# A nanobody against a bacterial STAS domain

A tyrosine stands on a loop of the target, with acidic residues nearby and a hydrophobic helical patch alongside. The target is a STAS domain-containing protein from Terrabacteria group bacterium ANGP1, and the binder is a nanobody of 120 residues.

Target sequence: MMDPLAAVRVILKGDVVVASLEGEVDLSNARDIREDILGSIPNTATGLILDLTNTSYLDSQGIQVLLDVTELLGVRHQRIRLIVPKDALIRQVLSLTSLLSALALDQTMEDALANFQAADL

Starting nanobody: QVQLQESGGGLVQAGGSLRLSCAASGSIRLILGMGWYRQAPGKQRELVAHSPLGRPNRYADSVKGRFTISRDNAKNTVYLQMNSLKPEDTAVYYCNANVIDGNGLAEAYWGQGTQVTVSS

In silico complex, binder last:
């Protein structure tokens, strides 16, 4: 019995999946975390809010998980928003990557919900 | 591109000590983490120690209390102090670095490996 390095918790808000990622994502668990997130999203969902508020660390494999999820949802015409607080280390990390323009970032759950719903026609 | 230069391996008697060093160079925006893996003949590569940015260091159970990872961020260098060495620590030790390079790509890099041999 040991605590996992990271965990994904999922709730539904209407047609939107809210997945909260807690902990550290690196080579040891990135594949499992990607599968947990993608497996939580039915084809009928409008999209995903991925809450990274309690995500304390991403290495190159963790960052690839974000890209993989974003790309797949785009192909499926499902929206994605990521919650990354302004003061989080991972926001600084993401800002140094070439991926920043490809990610829809919000600072809070309230903002993410508002921006997700505002994208409706 | 990023290069990793390892040093410090060699032959040592059981109970002895070695210190490994690994310096990262090249076009680096940020080091996300550095660490050490090892591979003995016929075995899979295994984590020995990892120093993630902003999080506590992590160690394999088999080395806890004997090995200490540390970093010198000014030199982009990671160290592994190996004390109380045992014959089962014999392996090729590989430095690993996860970096955001000068183009903004997040990549993992590996050193060439350095042999550590512990004789009884």
């Amino acid at each position: 019995m040991m605590d996992p390095l990271a965990a994904v918790r999922v709730i539904l808000k209407g047609d939107v999946v809210v997945a909260s990622l807690e902990g550290e994502v690196d080579l040891s668990n990135a594949r499992d975390i990607r599968e947990d997130i993608l497996g939580s999203i039915p084809n009928t969902a409008t999209g995903l809010i991925l809450d990274l508020t309690n995500t304390s660390y991403l290495d190159s494999q963790g960052i690839q998980v974000l890209l993989d999820v974003t790309e797949l949802l785009g192909v499926r015409h499902q929206r994605i928003r990521l919650i990354v607080p302004k003061d989080a280390l991972i926001r600084q990390v993401l800002s140094l990557t070439s991926l920043l323009s490809a990610l829809a970032l919000d600072q809070t759950m309230e903002d993410a919900l508002a921006n997700f719903q505002a994208a409706d026609l | 591109q990023v290069q990793l230069q390892e040093s410090g391996g060699g032959l040592v008697q059981a109970g002895g000590s070695l210190r490994l060093s690994c310096a990262a160079s090249g076009s680096i925006r940020l080091i996300l983490g550095m660490g050490w893996y090892r591979q003995a003949p016929g075995k899979q590569r295994e984590l020995v120690a990892h120093s993630p940015l902003g999080r506590p260091n992590r160690y394999a159970d088999s080395v806890k209390g004997r090995f200490t990872i540390s970093r010198d961020n000014a030199k982009n260098t990671v160290y592994l102090q190996m004390n109380s060495l045992k014959p089962e620590d014999t392996a090729v030790y590989y430095c690993n670095a996860n970096v955001i390079d000068g183009n903004g790509l997040a990549e993992a890099y590996w050193g060439q490996g350095t042999q550590v041999t512990v004789s009884s």

All structures and effects here are computed, by comparing predicted interfaces, and none is measured. Residues are numbered sequentially along each chain, with no antibody numbering scheme. Every mutation is in the binder, and each candidate is built on the best design so far.

Candidate 1. Gly33Phe in CDR1 is paired with Pro52Glu in CDR2. The glycine only grazes the target's Tyr57, while the proline rests against it. The pair yields a binder predicted to grip far less firmly than the starting design. No reliable pose emerges. A phenyl ring may crowd the tyrosine, and a glutamate may be repelled by the target's Glu24 and Asp26, but the two effects cannot be separated.

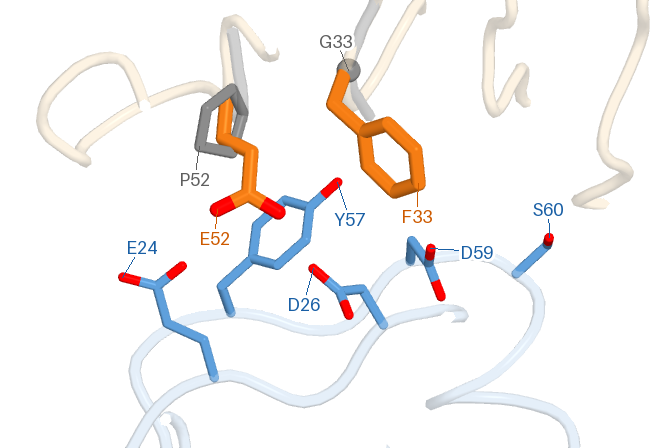
Pro52Glu and Gly33Phe, overlaid on the earlier pose near the target's Glu24, Asp26 and Tyr57, with old side chains gray, new ones orange and target residues blue. In every panel, a dashed line is a polar contact in that particular model; the text goes by what most predictions agree on, which may be fewer bonds.

Candidate 2. Arg55Trp replaces a CDR2 arginine that lies against the target's Tyr57, forms a salt bridge with Glu24 and hydrogen-bonds to Ser56. Ile100Leu alters a CDR3 side chain nestled against the target's Val93, Leu96 and Thr97. With both mutations, predicted binding drops steeply, and the binder cannot be placed with confidence. Tryptophan cannot form the salt bridge, which makes it the likelier cause, although leucine's different branching could also matter.

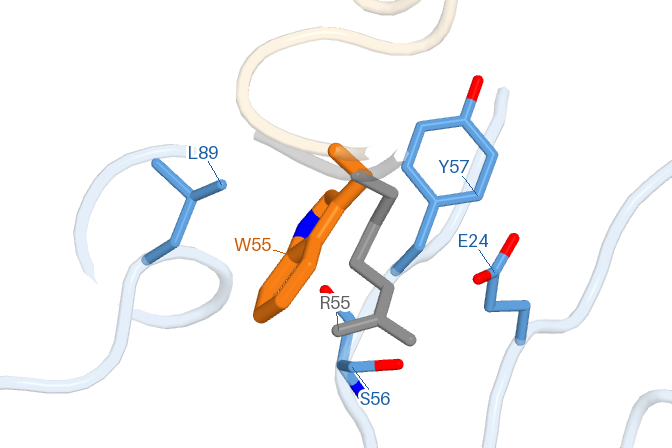
Arg55Trp, overlaid on the earlier pose beside the target's Glu24, Ser56 and Tyr57.

Candidate 3. Pro52Phe and Arg55Tyr put aromatic rings in place of two residues that touch the target's Tyr57, one of them also paired with Glu24. The model estimates that binding is greatly diminished, and it offers no dependable pose. Rings can stack on a tyrosine, but these probably lack the room, and the charge opposite Glu24 is gone.

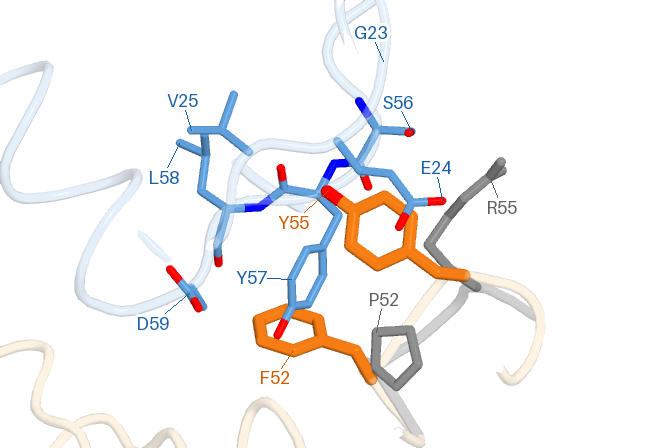
Arg55Tyr and Pro52Phe, overlaid on the earlier pose around the target's Glu24 and Tyr57.

Candidate 4. Arg58Glu reverses the charge of a CDR2 residue that forms a salt bridge with the target's Asp26. Ala106Val enlarges a CDR3 residue that sits against the target's Ser60. In this variant, the interaction is predicted to be disfavoured. The binder adopts a different pose, in which its Glu58 has no steady partner and its Val106 meets the target's Thr70 and Gly74. Repulsion from Asp26 or crowding at Ser60 could explain the move, and the starting design remains the best so far.

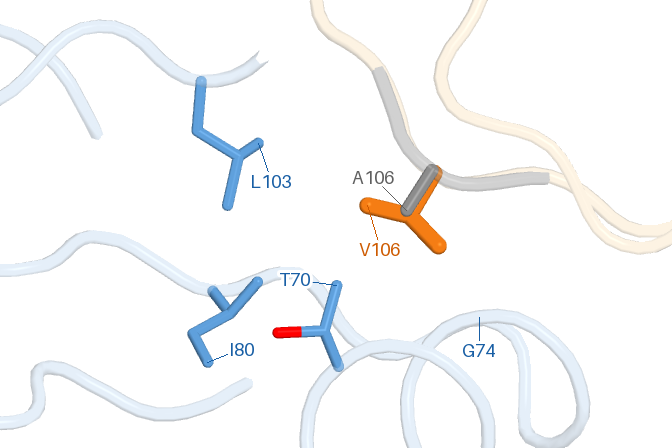
Ala106Val, with the old binder overlaid on the new pose near the target's Thr70 and Gly74.

Candidate 5. Asn98Asp and Asn103Asp turn two CDR3 amides into acids. Asn98 touches the target's Asp59 and hydrogen-bonds to both the backbone and side chain of Ser60, whereas Asn103 merely brushes the target's Ser98. The variant's computed affinity is higher than that of the starting design, and both mutations are carried forward. The binder's Asp98 keeps both hydrogen bonds and now also presses against Ser60, while Asp103 stays peripheral. A carboxylate may accept those bonds more strongly than an amide does. It also lies near the like charge of Asp59, however, so the contacts explain the gain only in part, and neither mutation can take sole credit.

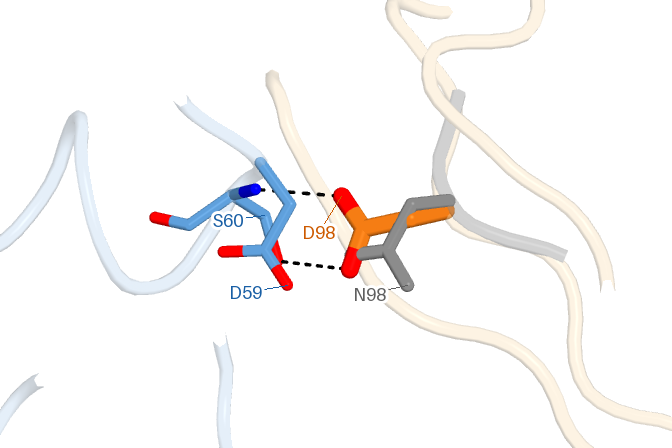
Asn98Asp beside the target's Asp59 and Ser60.

Candidate 6. Arg55Gly removes the side chain that spans the target's Glu24, Ser56 and Tyr57, and Asp98Asn restores the original amide opposite Asp59 and Ser60. This form is predicted to perform far worse than the best design so far. Gly55 makes no lasting contact, the binder's His50 leaves Tyr57, and Asn98 now hydrogen-bonds to the target's Glu71, outside the original site. Asparagine sits at Ser60 in the starting design, so the missing arginine is the more probable reason for the shift.

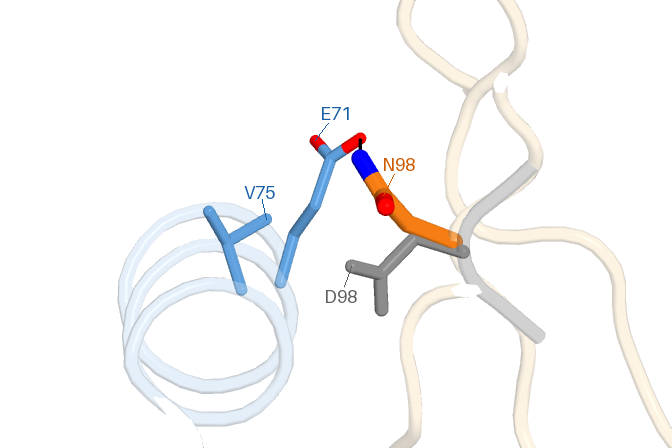
Asp98Asn, with the old binder overlaid on the new pose near the target's Glu71 and Val75.

Candidate 7. Leu32Tyr changes a CDR1 residue whose backbone hydrogen-bonds to the target's Tyr57 and whose side chain fits against Asp59 and Val93. Tyr59Ile changes a CDR2 residue with no steady target contact. Together they give a binder expected to hold the target much more weakly, with no trustworthy pose. The leucine's space may not suit a long, polar ring, though an indirect effect of Tyr59Ile on the binder's fold is also possible.

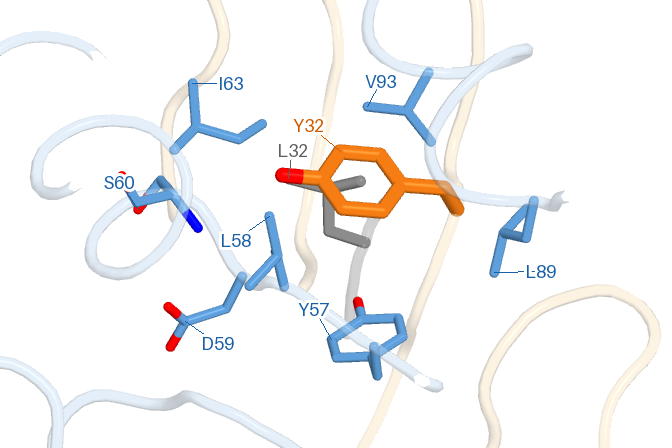
Leu32Tyr among the target's Tyr57, Asp59 and Val93.

Candidate 8. Arg29Met replaces a CDR1 arginine that hydrogen-bonds to the backbone of the target's Leu96, and Pro52Phe again replaces the proline against Tyr57. When both are made, modelled binding goes down sharply and the binder's placement is uncertain. Methionine's side chain cannot donate that hydrogen bond. Phenylalanine at position 52 has now fared poorly with different partners, which suggests, without proving, that it fits badly.

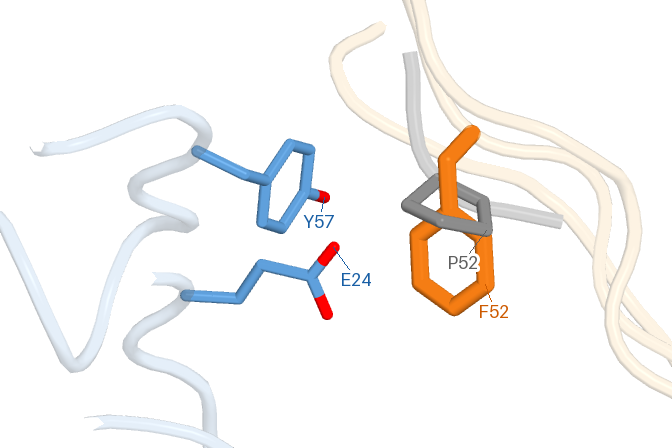
Pro52Phe near the target's Glu24 and Tyr57.

Candidate 9. Pro52Thr and Leu53Ile place beta-branched residues side by side in CDR2. The proline lies on the target's Tyr57, and the leucine, in the best design so far, only skims Tyr57 and Leu89. The model estimates a large loss of binding. Thr52 still touches Tyr57 and Ile53 settles against Leu89, but the binder's His50 loses its contact with the tyrosine. Proline restricts the backbone, so it may hold the loop in a shape that lets several residues reach Tyr57 together.

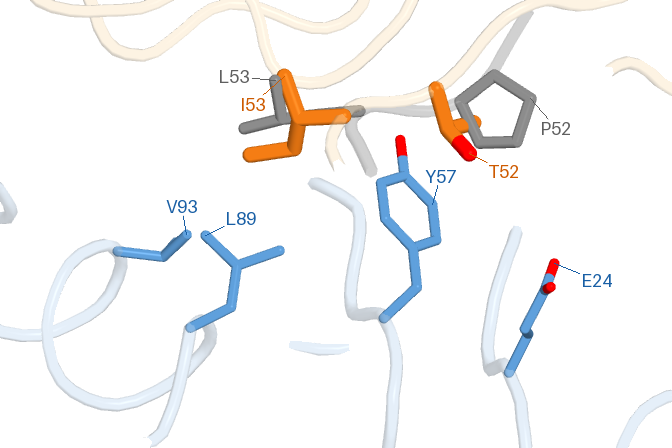
Leu53Ile and Pro52Thr near the target's Tyr57 and Leu89.

Candidate 10. Pro52Val and Leu53Met change the same proline on the target's Tyr57 and the same lightly engaged leucine. The interaction is predicted to be strongly disfavoured. Val52 keeps the tyrosine contact, and Met53 reaches the target's Tyr57, Leu89 and Val93. Elsewhere, the binder's His50 and Arg55 no longer lie against Tyr57, and its Asp98 sits less snugly on Ser60. New hydrophobic contact at one position seems to be a poor exchange for a looser fit at the others.

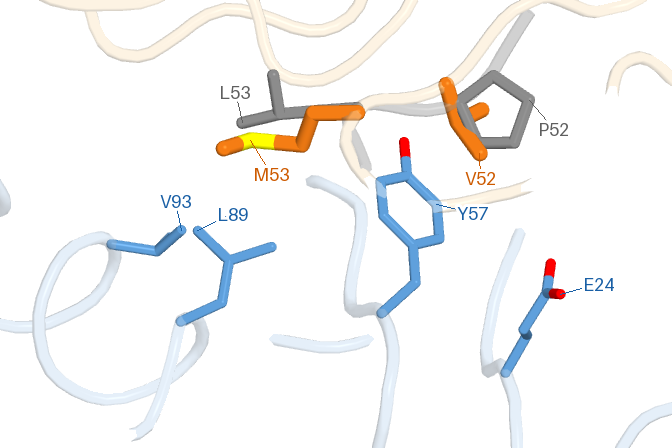
Leu53Met and Pro52Val near the target's Tyr57, Leu89 and Val93.

Candidate 11. Asp101Leu and Ala108Asp remove one acid from CDR3 and add another. Asp101 has no steady target contact, and Ala108 just grazes the target's Ser60. The variant's predicted affinity is higher than that of the best design so far, and both mutations are kept. Leu101 still has no regular partner, and Asp108 only brushes the target's Ser60 and Gln61. In CDR1, the binder's Arg29 now also leans on the target's Leu96. These small differences do not clearly explain the gain, which may reflect a change in the shape or charge distribution of CDR3.

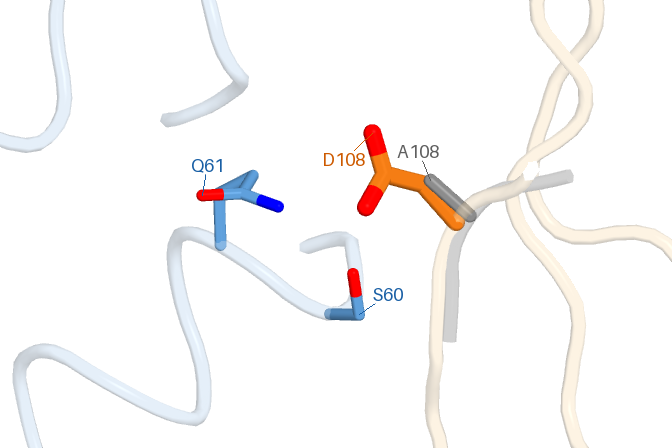
Ala108Asp beside the target's Ser60 and Gln61.

Candidate 12. Leu53Arg puts a charge where leucine lightly meets the target's Tyr57 and Leu89. Ile100Pro replaces the side chain that covers the target's Val93, Leu96 and Thr97. In the prediction, this form performs far worse than the best design so far, and no convincing pose is found. Proline would cover less of the hydrophobic patch and could bend CDR3, while arginine is a poor neighbour for Leu89. Either might be responsible.

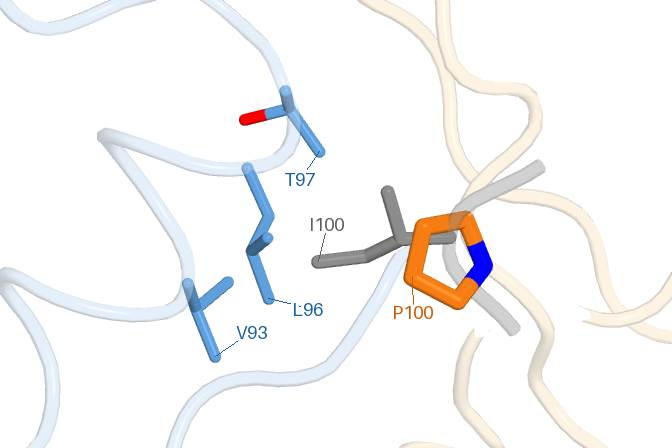
Ile100Pro facing the target's Val93, Leu96 and Thr97.

Candidate 13. Arg55Tyr again replaces the arginine against the target's Glu24, Ser56 and Tyr57, this time with Leu105Lys, at a CDR3 position in faint contact with the target's Ser98. The resulting binder is predicted to grip much less firmly, and its pose is unresolved. Tryptophan, glycine and tyrosine at position 55 all accompany large losses, whatever the second mutation. Their shared inability to pair with Glu24 is a plausible common cause.

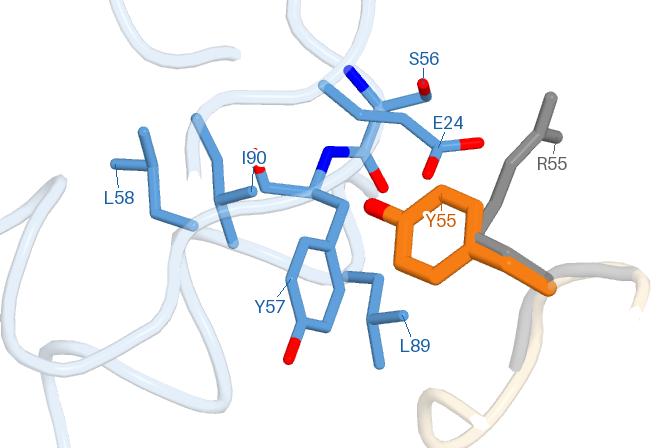
Arg55Tyr, overlaid on the earlier pose beside the target's Glu24, Ser56 and Tyr57.

Candidate 14. Arg58Asn replaces the arginine that pairs with the target's Asp26 and now also touches Leu5. Leu105Thr shortens the residue at the edge of the target's Ser98. With these two mutations, computed binding goes down. Asn58 makes no steady contact, while Thr105 brushes Ser98 much as leucine does. The lost salt bridge is the likely reason, in keeping with the result for glutamate at position 58.

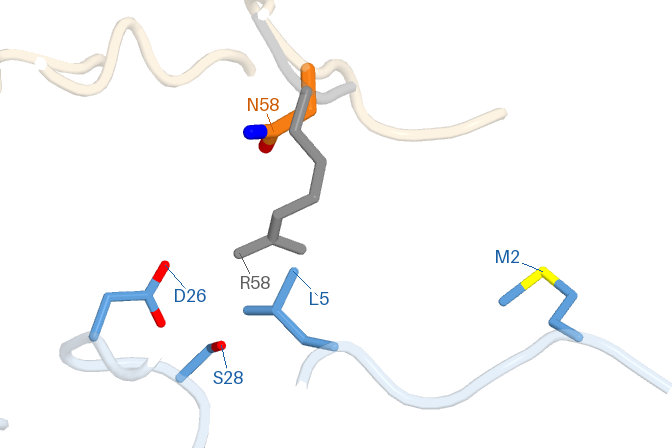
Arg58Asn near the target's Leu5 and Asp26.

Candidate 15. Leu32Ala trims the side chain lying against the target's Asp59 and Val93, and Ala106Asn places a larger, polar group opposite the target's Ser60. The model estimates that binding is severely diminished, and it settles on no firm pose. Alanine probably leaves a gap at position 32, where the larger tyrosine also fares poorly. Asparagine may crowd Ser60, as valine may in candidate 4.

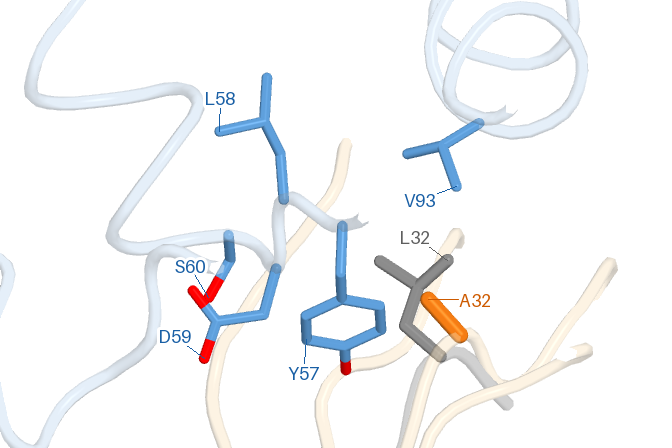
Leu32Ala among the target's Tyr57, Asp59 and Val93.

The best design overall is candidate 11, which carries Asn98Asp, Asp101Leu, Asn103Asp and Ala108Asp, all in CDR3. It is predicted to bind far better than the starting design, and its interface is modelled with confidence.

Final nanobody: QVQLQESGGGLVQAGGSLRLSCAASGSIRLILGMGWYRQAPGKQRELVAHSPLGRPNRYADSVKGRFTISRDNAKNTVYLQMNSLKPEDTAVYYCNADVILGDGLAEDYWGQGTQVTVSS

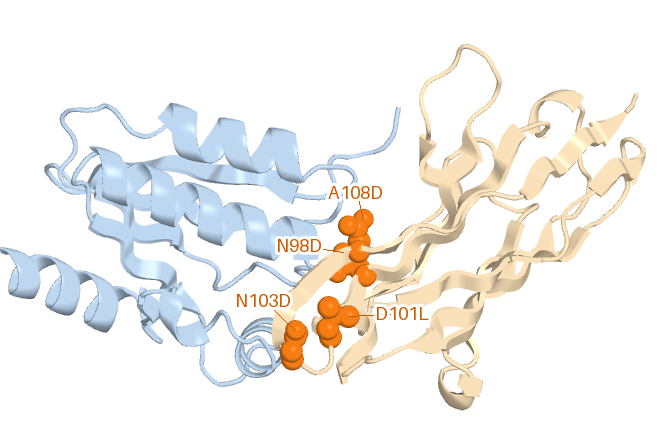
The whole final complex, with the target pale blue, the binder pale orange and the side chains that differ from the start as orange spheres.

The predictions favour a binder that surrounds the target's Tyr57 with His50, Pro52 and Arg55, and hydrogen-bonds to it through the backbone of Leu32. They favour long, positive side chains at binder positions 55 and 58, facing the target's Glu24 and Asp26. Opposite the target's helical patch at Val93 and Leu96, the best design keeps aliphatic Leu30, Leu32 and Ile100, with Arg29 bonded to the Leu96 backbone. At the target's Ser60, it offers a short hydrogen-bond acceptor at position 98 and a small alanine at 106. The binder's Gly104 adds a backbone hydrogen bond with the target's Ser98, and framework residues Tyr37 and Trp110 cover the target's Leu27.

Because every candidate changes two residues, these preferences are inferences. The predictions argue against removing either CDR2 salt bridge, replacing Pro52, resizing Leu32 or altering Ile100. They favour preserving that core, keeping the hydrogen bonds to Ser60, and exploring the lightly engaged positions of CDR3.